Nanobody design against the GAE domain of human AP-1 complex subunit gamma-like 2

Target sequence: APIPDLKVFEREGVQLNLSFIRPPENPALLLITITATNFSEGDVTHFICQAAVPKSLQLQLQAPSGNTVPARGGLPITQLFRILNPNKAPLRLKLRLTYDHFHQSVQEIFEVNNLP

Starting nanobody (numbered sequentially along the chain): EVQLVESGGGLVQPGGSLRLSCAASGFTFIYYVMSWVRQAPGKGLEWVATITPNGGTTYYVDSVKGRFTISRDNAKKSLYLQMNSLRAEDTAVYYCARLVNYNSDSSGGSGGYHRGQGTLVTVSS

Structure prediction before any mutation:
């Protein structure tokens, strides 16, 4: 069965979803895809998602698809995070989101709970 | 090379249904968020729907919610769009899209995506 997605952030019509793939050919690897969507009346611009993991894990971020989600359901932003966990240590992930929305700078820092 | 091949378009009456398909090759399909976008005659591209890599979450533009269903079959490397209750304003060329991965610093350019040639959907009485 596929690993369930997690909605990890919602503010004023802006949402961040995490989806998970464990490739069977590399059991130490976890692929996390963020998807940022915007169903509000204001554009999301200058979107950046930063991530941190404990030293027991290795994290590699690929470049995001973009940094803007237009108002009223524009094309989402996606970004792939690759986590290598060969010793099966507990997964912990901290995210820092920054973006402009409704002419305000938004910064949110949180730890993701219920990682698979 | 990345290839996306759309099919299933055609002429249909208002209120009818069509199912679009997209065959993907040249990349590891299960790693990617996939989207449908469309372009009506004389207009720009409009995002329609997006599905996460494992298929667990779907997103839709408001104008198609409740009428369209995006799905994927990762074993077949295929993306689908079931379109019900079609309206004249749904007339467009529909494209299967995978977002471009920009690893370059400043030279990677604009936000874009790989897409195929598209498949034409015409909704007309």
């Amino acid at each position: 069965a596929p690993i369930p997605d997690l909605k990890v952030f919602e503010r004023e019509g802006v949402q961040l979803n995490l989806s998970f793939i464990r490739p069977p050919e590399n059991p130490a690897l976890l692929l996390i895809t963020i998807t940022a969507t915007n169903f509000s009346e204001g554009d999301v611009t200058h979107f950046i998602c930063q991530a941190a993991v404990p030293k027991s894990l290795q994290l590699q971020l690929q470049a995001p698809s973009g940094n803007t989600v237009p108002a009223r359901g524009g094309l989402p932003i996606t970004q792939l995070f690759r986590i290598l966990n060969p010793n099966k240590a507990p997964l912990r992930l901290k995210l820092r989101l920054t973006y402009d929305h409704f002419h305000q700078s938004v910064q949110e820092i949180f730890e993701v709970n219920n990682l698979p | 090379e990345v290839q996306l091949v759309e099919s299933g378009g055609g002429l249909v009456q208002p209120g009818g249904s069509l199912r679009l398909s997209c065959a993907a090759s040249g990349f590891t399909f299960i790693y990617y968020v996939m989207s449908w976008v469309r372009q009506a005659p004389g207009k720009g591209l409009e995002w329609v729907a997006t599905i996460t890599p494992n298929g667990g979450t779907t997103y839709y533009v408001d104008s198609v919610k409740g009428r369209f269903t995006i799905s994927r079959d990762n074993a077949k490397k295929s993306l689908y769009l079931q379109m019900n209750s079609l309206r004249a304003e749904d007339t467009a060329v529909y494209y299967c899209a995978r977002l471009v991965n920009y690893n370059s610093d400043s030279s990677g350019g604009s936000g874009g995506y790989h897409r195929g040639q598209g498949t034409l959907v015409t909704v007309s009485s």

All structures and effects on binding described here came from computation, not experiment.

1. The swap Y59N, in CDR2, was predicted to bind far more weakly than the starting design. Binder Tyr59 had rested against target Thr35, Thr37 and Phe39, and with asparagine there the nanobody could not be placed reliably. A short amide probably could not cover this strand surface as the aromatic ring had. The starting sequence remained the working design.

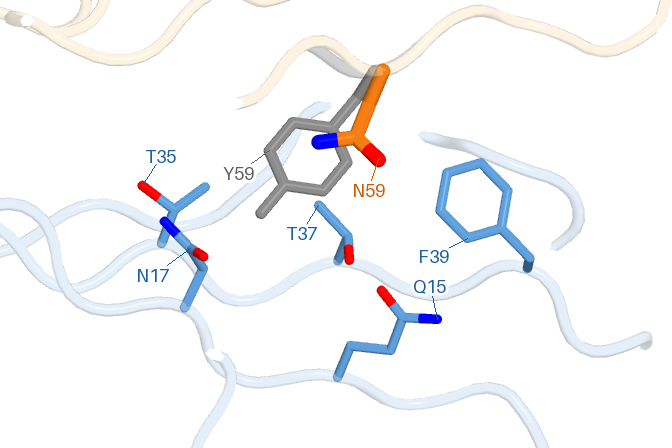
Y59N near target Thr35, Thr37 and Phe39, with the old side chain in gray, the new one in orange and target residues in blue. Only one of the repeated predictions is pictured each time, with dashes for its possible hydrogen bonds; the text goes by what most predictions agree on, which may be fewer bonds.

2. N101L, in CDR3, was expected to reduce affinity. Binder Asn101 had hydrogen-bonded to target Gln62, whereas leucine only leaned against it, and binder Leu99 lost contact with target Ser65. The new packing apparently did not repay these losses, and the swap was dropped.

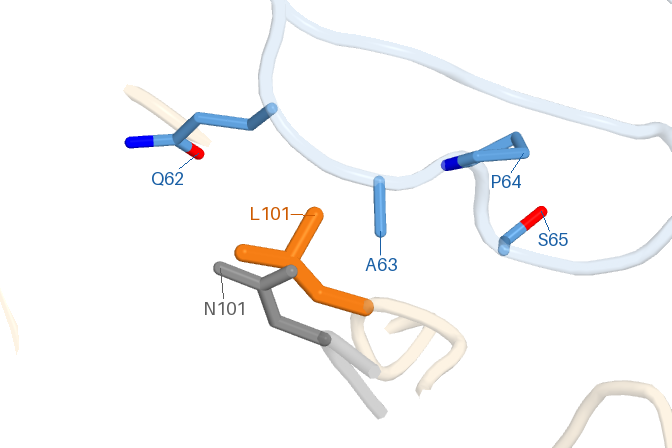
N101L with target Gln62, Ala63, Pro64 and Ser65.

3. With Y31E in CDR1, predicted affinity was about unchanged. Binder Tyr31 had touched target Pro23 and Leu31. Glutamate kept the Leu31 contact and formed a salt bridge with target Arg82, which may have just offset the lost ring packing and the cost of desolvating a charge. The working design kept tyrosine.

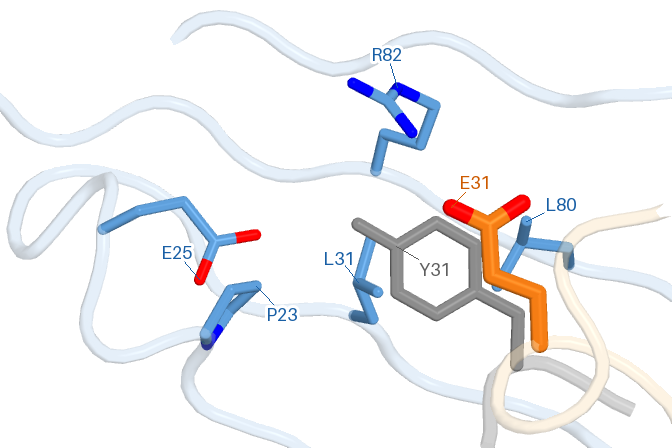
Y31E among target Pro23, Glu25, Leu31 and Arg82.

4. The CDR3 swap N103Y made no appreciable difference to predicted binding. Binder Asn103 had only grazed target Ala63, and tyrosine found no lasting partner. The larger side chain seemed to have nothing to bury itself against, and it was not kept.

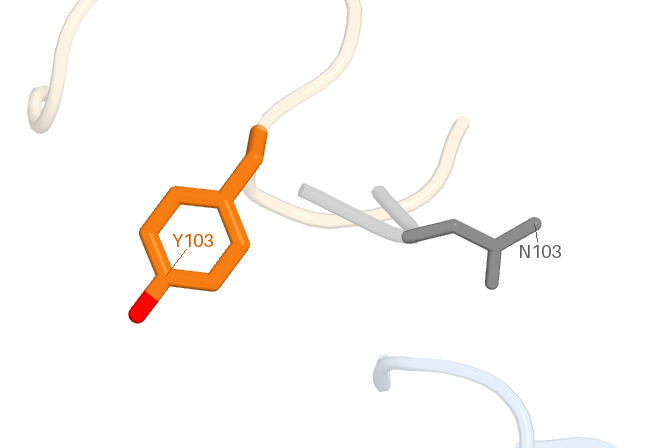
N103Y, with the old binder laid onto the new pose and no target residue close enough to draw.

5. V100T, also in CDR3, was expected to enhance affinity slightly. Binder Val100 had lain just within reach of target Ser65, and threonine made similarly faint contact with Pro64 and Ser65. The swap exchanged a methyl for a hydroxyl while keeping the branched shape, but the contacts did not explain the gain. It entered the working design.

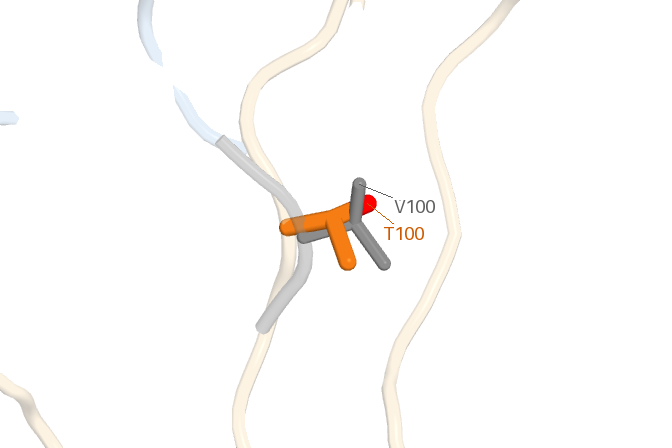
V100T, with no target residue near enough to be shown.

6. The design carrying G56H in CDR2 was predicted to bind more weakly. Binder Gly56 had only brushed target Asp5. Histidine reached target Pro2, but the hydrogen bonds from binder Thr52 and the Thr57 backbone to target Asp5 disappeared, as did that from binder Asn54 to the target Ile3 backbone. Replacing a flexible glycine with a bulky residue may have distorted the turn, and glycine stayed.

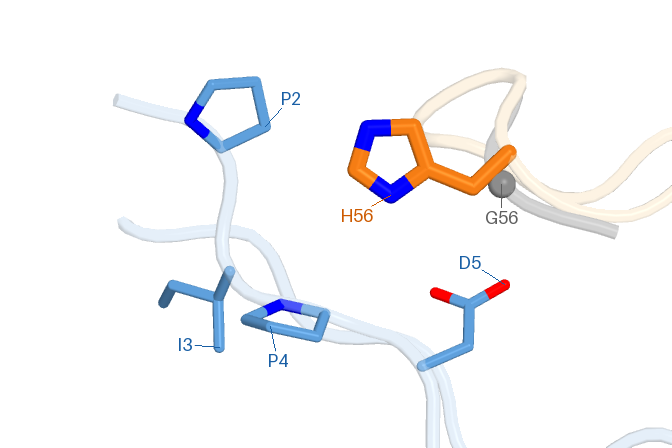
G56H beside target Pro2, Ile3, Pro4 and Asp5.

7. Y31H, in CDR1, was expected to reduce affinity slightly. Histidine lay against target Leu31, as tyrosine had, while farther away binder Thr57 lost its hydrogen bond to target Asn17 and binder Tyr59 gained one. The local contacts offered no clear reason for the small loss. The swap was set aside.

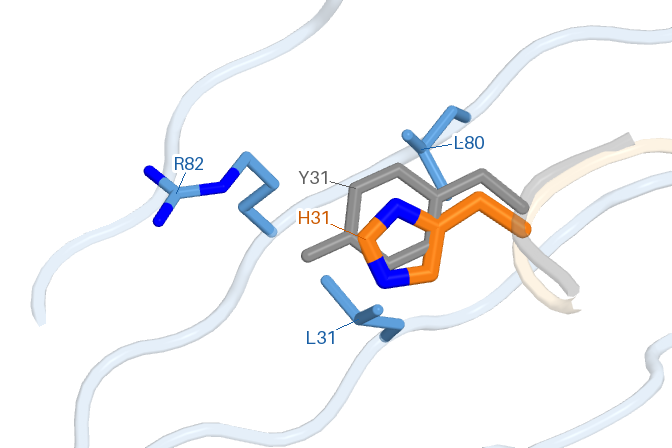
Y31H with target Leu31, Leu80 and Arg82.

8. Swapping T50W at the base of CDR2 gave a design predicted to bind more weakly. Binder Thr50 had touched target Pro76, and tryptophan extended to Gly73 and Gly74 as well. However, the binder's framework residue Trp47 lost those same glycines and target Phe39. The new ring appeared to displace an existing one, so more contact at one position meant less at its neighbour. Threonine was retained.

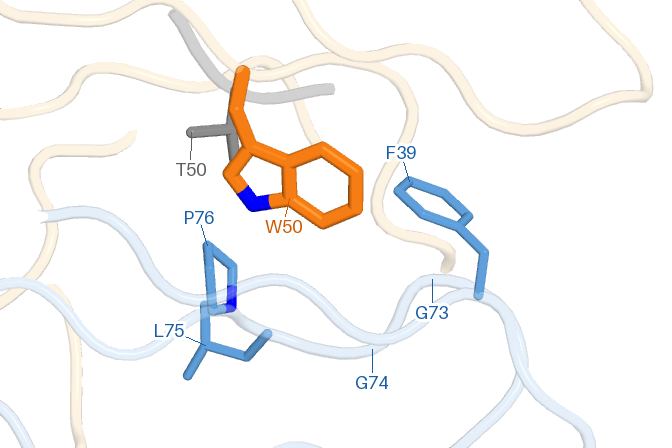
T50W against target Phe39 and the loop from Gly73 to Pro76.

9. The combined CDR2 swap T52I/N54V/T57S was expected to reduce affinity greatly. Binder Thr52, Asn54 and Thr57 had all hydrogen-bonded to target Asp5, with Asn54 also bonding to the target backbone at Ile3 and Phe20, and Thr57 to target Asn17. The variant had no dependable bound arrangement. Isoleucine and valine side chains cannot donate hydrogen bonds, so Asp5 may have been left short of partners, although this step could not single out one swap. None was kept.

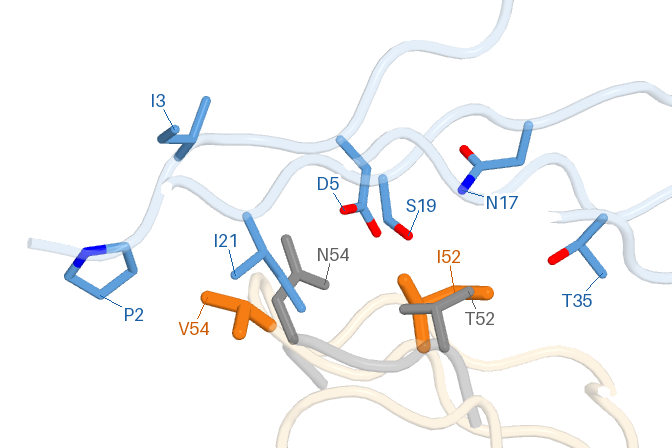
N54V and T52I near target Ile3, Asp5, Asn17, Ser19 and Ile21.

10. With N101E in CDR3, the nanobody was predicted to bind more weakly. In the current working design, binder Asn101 touched target Ala63, and glutamate touched both Gln62 and Ala63. Neither offered a positive charge to pair with, and CDR2 lost packing on target Thr33 and Thr35 along with the hydrogen bond from Thr57 to target Asn17. An unpaired carboxylate was a plausible cost, and the swap was discarded.

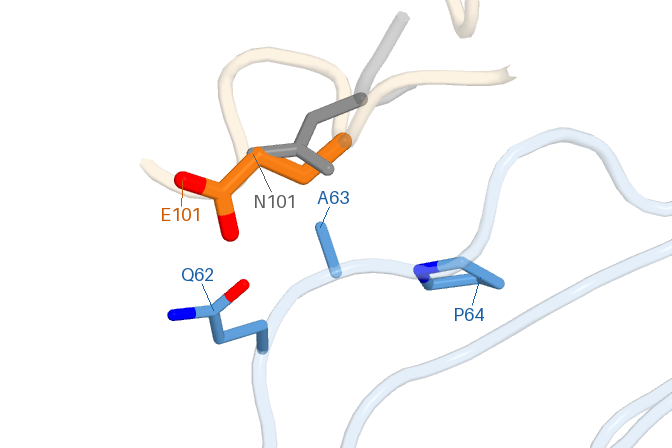
N101E next to target Gln62, Ala63 and Pro64.

11. N101L, now tried alongside Thr100, left predicted affinity about the same. Leucine met target Gln62 where asparagine had met Ala63, and binder Leu99 again lost target Ser65. Unlike in step 2, Asn101 had no hydrogen bond to give up, which may explain why the same swap cost less here. The working design did not change.

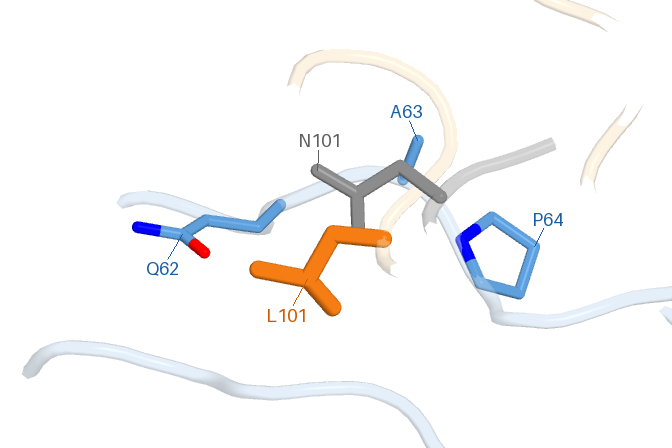
N101L next to target Gln62, Ala63 and Pro64.

12. L99Y, in CDR3, was expected neither to enhance nor to reduce affinity noticeably. Tyrosine kept the leucine's contact with target Ser65 but exchanged Leu75 for Thr78. The CDR3 backbone gained hydrogen bonds to target Asn67 and Thr68, while binder Tyr113 left target Leu75 and CDR2 lost bonds to target Asp5 and Asn17. Gains and losses seemed to cancel, and leucine stayed.

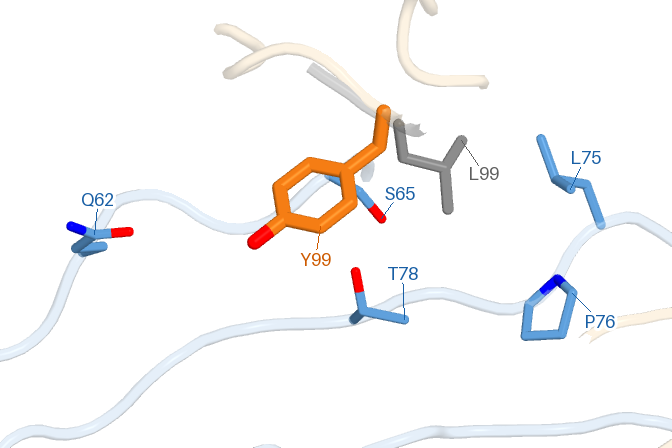
L99Y among target Ser65, Leu75, Pro76 and Thr78.

13. The design carrying N54L in CDR2 was predicted to bind more tightly. Binder Asn54 had hydrogen-bonded to target Asp5 and the backbone of Ile3 and Phe20. Leucine gave these up and settled against target Ile21, while binder Pro53 gained contact with target Ser19. Burying nonpolar surface was probably worth more than polar bonds that competed with water, especially as binder Thr52 and Thr57 still served Asp5. Leu54 joined Thr100 in the working design.

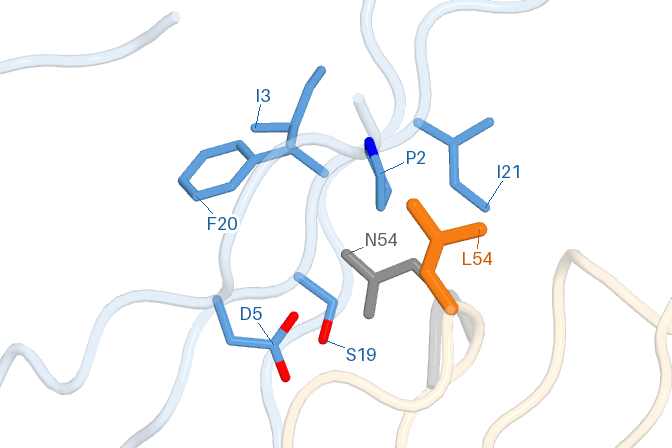
N54L with target Ile3, Asp5, Ser19, Phe20 and Ile21.

14. Y31E/L54N/T57S, spanning CDR1 and CDR2, was expected to reduce affinity by a large margin. Binder Glu31 paired with target Arg82, Asn54 recovered its earlier hydrogen bonds, and Ser57 kept the threonine's bonds to target Asp5 and Asn17. However, binder positions 31 and 54 both lost their packing on target Ile21, and binder Tyr59 lost target Phe39. Undoing step 13 probably contributed, though the share of each swap was uncertain. The set was rejected.

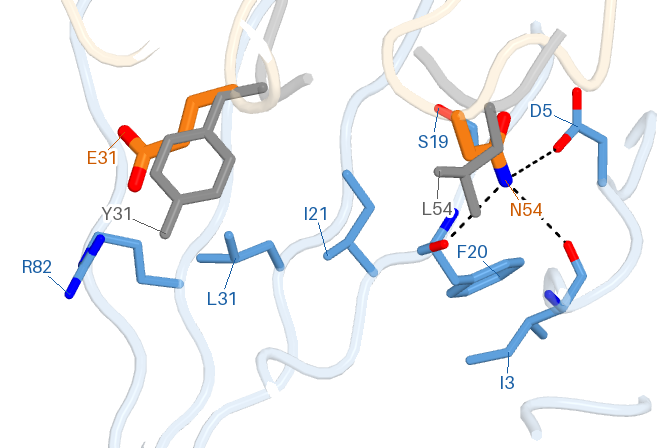
L54N and Y31E with target Asp5, Ile21, Leu31 and Arg82.

15. T57S alone had essentially no effect on predicted binding. Serine preserved the backbone hydrogen bond to target Asp5 and the side-chain bonds to Asp5 and Asn17. The threonine's methyl group therefore seemed dispensable, and this CDR2 swap was unlikely to have caused the loss in step 14 by itself. Threonine remained.

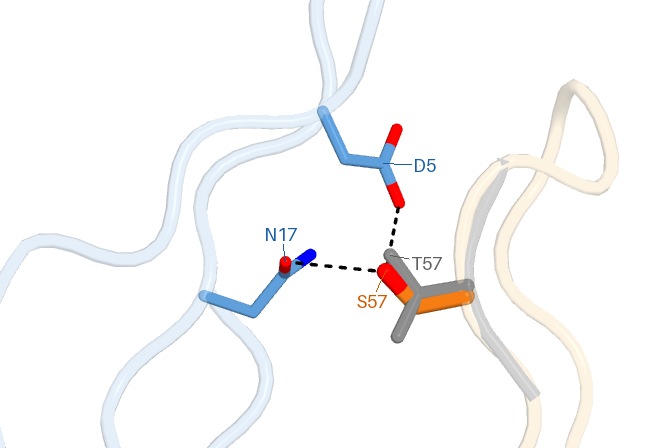
T57S facing target Asp5 and Asn17.

16. With Y31E/N101P/Y113V, spanning CDR1 and CDR3, the nanobody was predicted to bind more tightly. Binder Glu31 kept target Leu31 but not Ile21, and Val113 scarcely reached target Leu75, where tyrosine had packed. Binder Pro101 sat against target Gln62 and Ala63, which Asn101 had by then only skimmed, and binder Tyr102 gained contact with target Pro64 and Ser65. Proline may have stiffened CDR3 in a shape that fitted this loop, but no variant isolated its effect. All three swaps were carried forward.

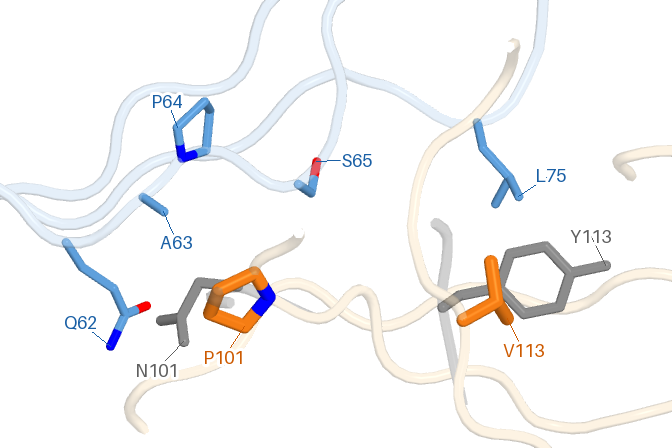
N101P and Y113V with target Gln62, Ala63, Pro64, Ser65 and Leu75.

The best design overall carried Y31E/N54L/V100T/N101P/Y113V. It was predicted to bind far more tightly than the starting nanobody, and its interface was modelled with confidence.

Final sequence: EVQLVESGGGLVQPGGSLRLSCAASGFTFIEYVMSWVRQAPGKGLEWVATITPLGGTTYYVDSVKGRFTISRDNAKKSLYLQMNSLRAEDTAVYYCARLTPYNSDSSGGSGGVHRGQGTLVTVSS

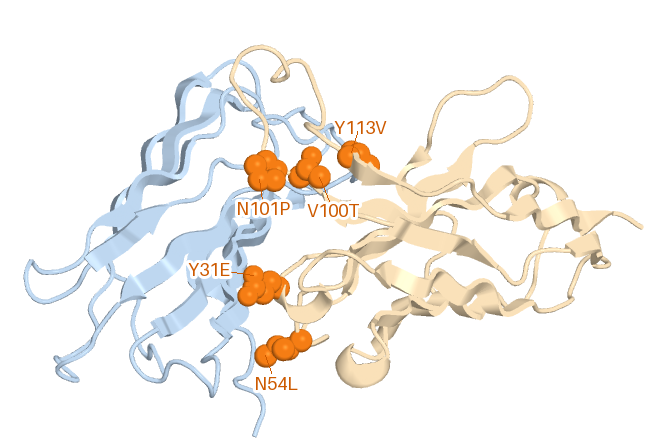
The whole final complex, with the target in pale blue, the binder in pale orange and side chains that differ from the start as orange spheres.

The predictions favored a binder anchored by CDR2: an aromatic Tyr59 over target Thr35, Thr37 and Phe39, small hydroxyl side chains at 52 and 57 for target Asp5 (with 57 also serving Asn17), and a hydrophobic leucine at 54 against target Pro2 and Ile21. Binder Trp47 covered target Phe39 and the Gly73 to Leu75 loop, with a small Thr50 beside it and Leu99 on target Leu75 and Pro76. In the best model, binder Pro101 and Tyr102 followed the target loop from Gln62 to Gly66, though that arrangement arose from a combined swap. Threonine was slightly preferred at binder position 100, while 31 accepted tyrosine or glutamate and 103 seemed to matter little.

The predictions disfavored replacing the binder's ring at 59 with a small polar group, adding bulk at 50 or 56, placing a negative charge at 101, and removing several partners of target Asp5 together. Additional hydrogen bonds or salt bridges did not in themselves raise expected affinity. The favored designs added close packing while leaving the Asp5 contacts of Thr52 and Thr57 intact.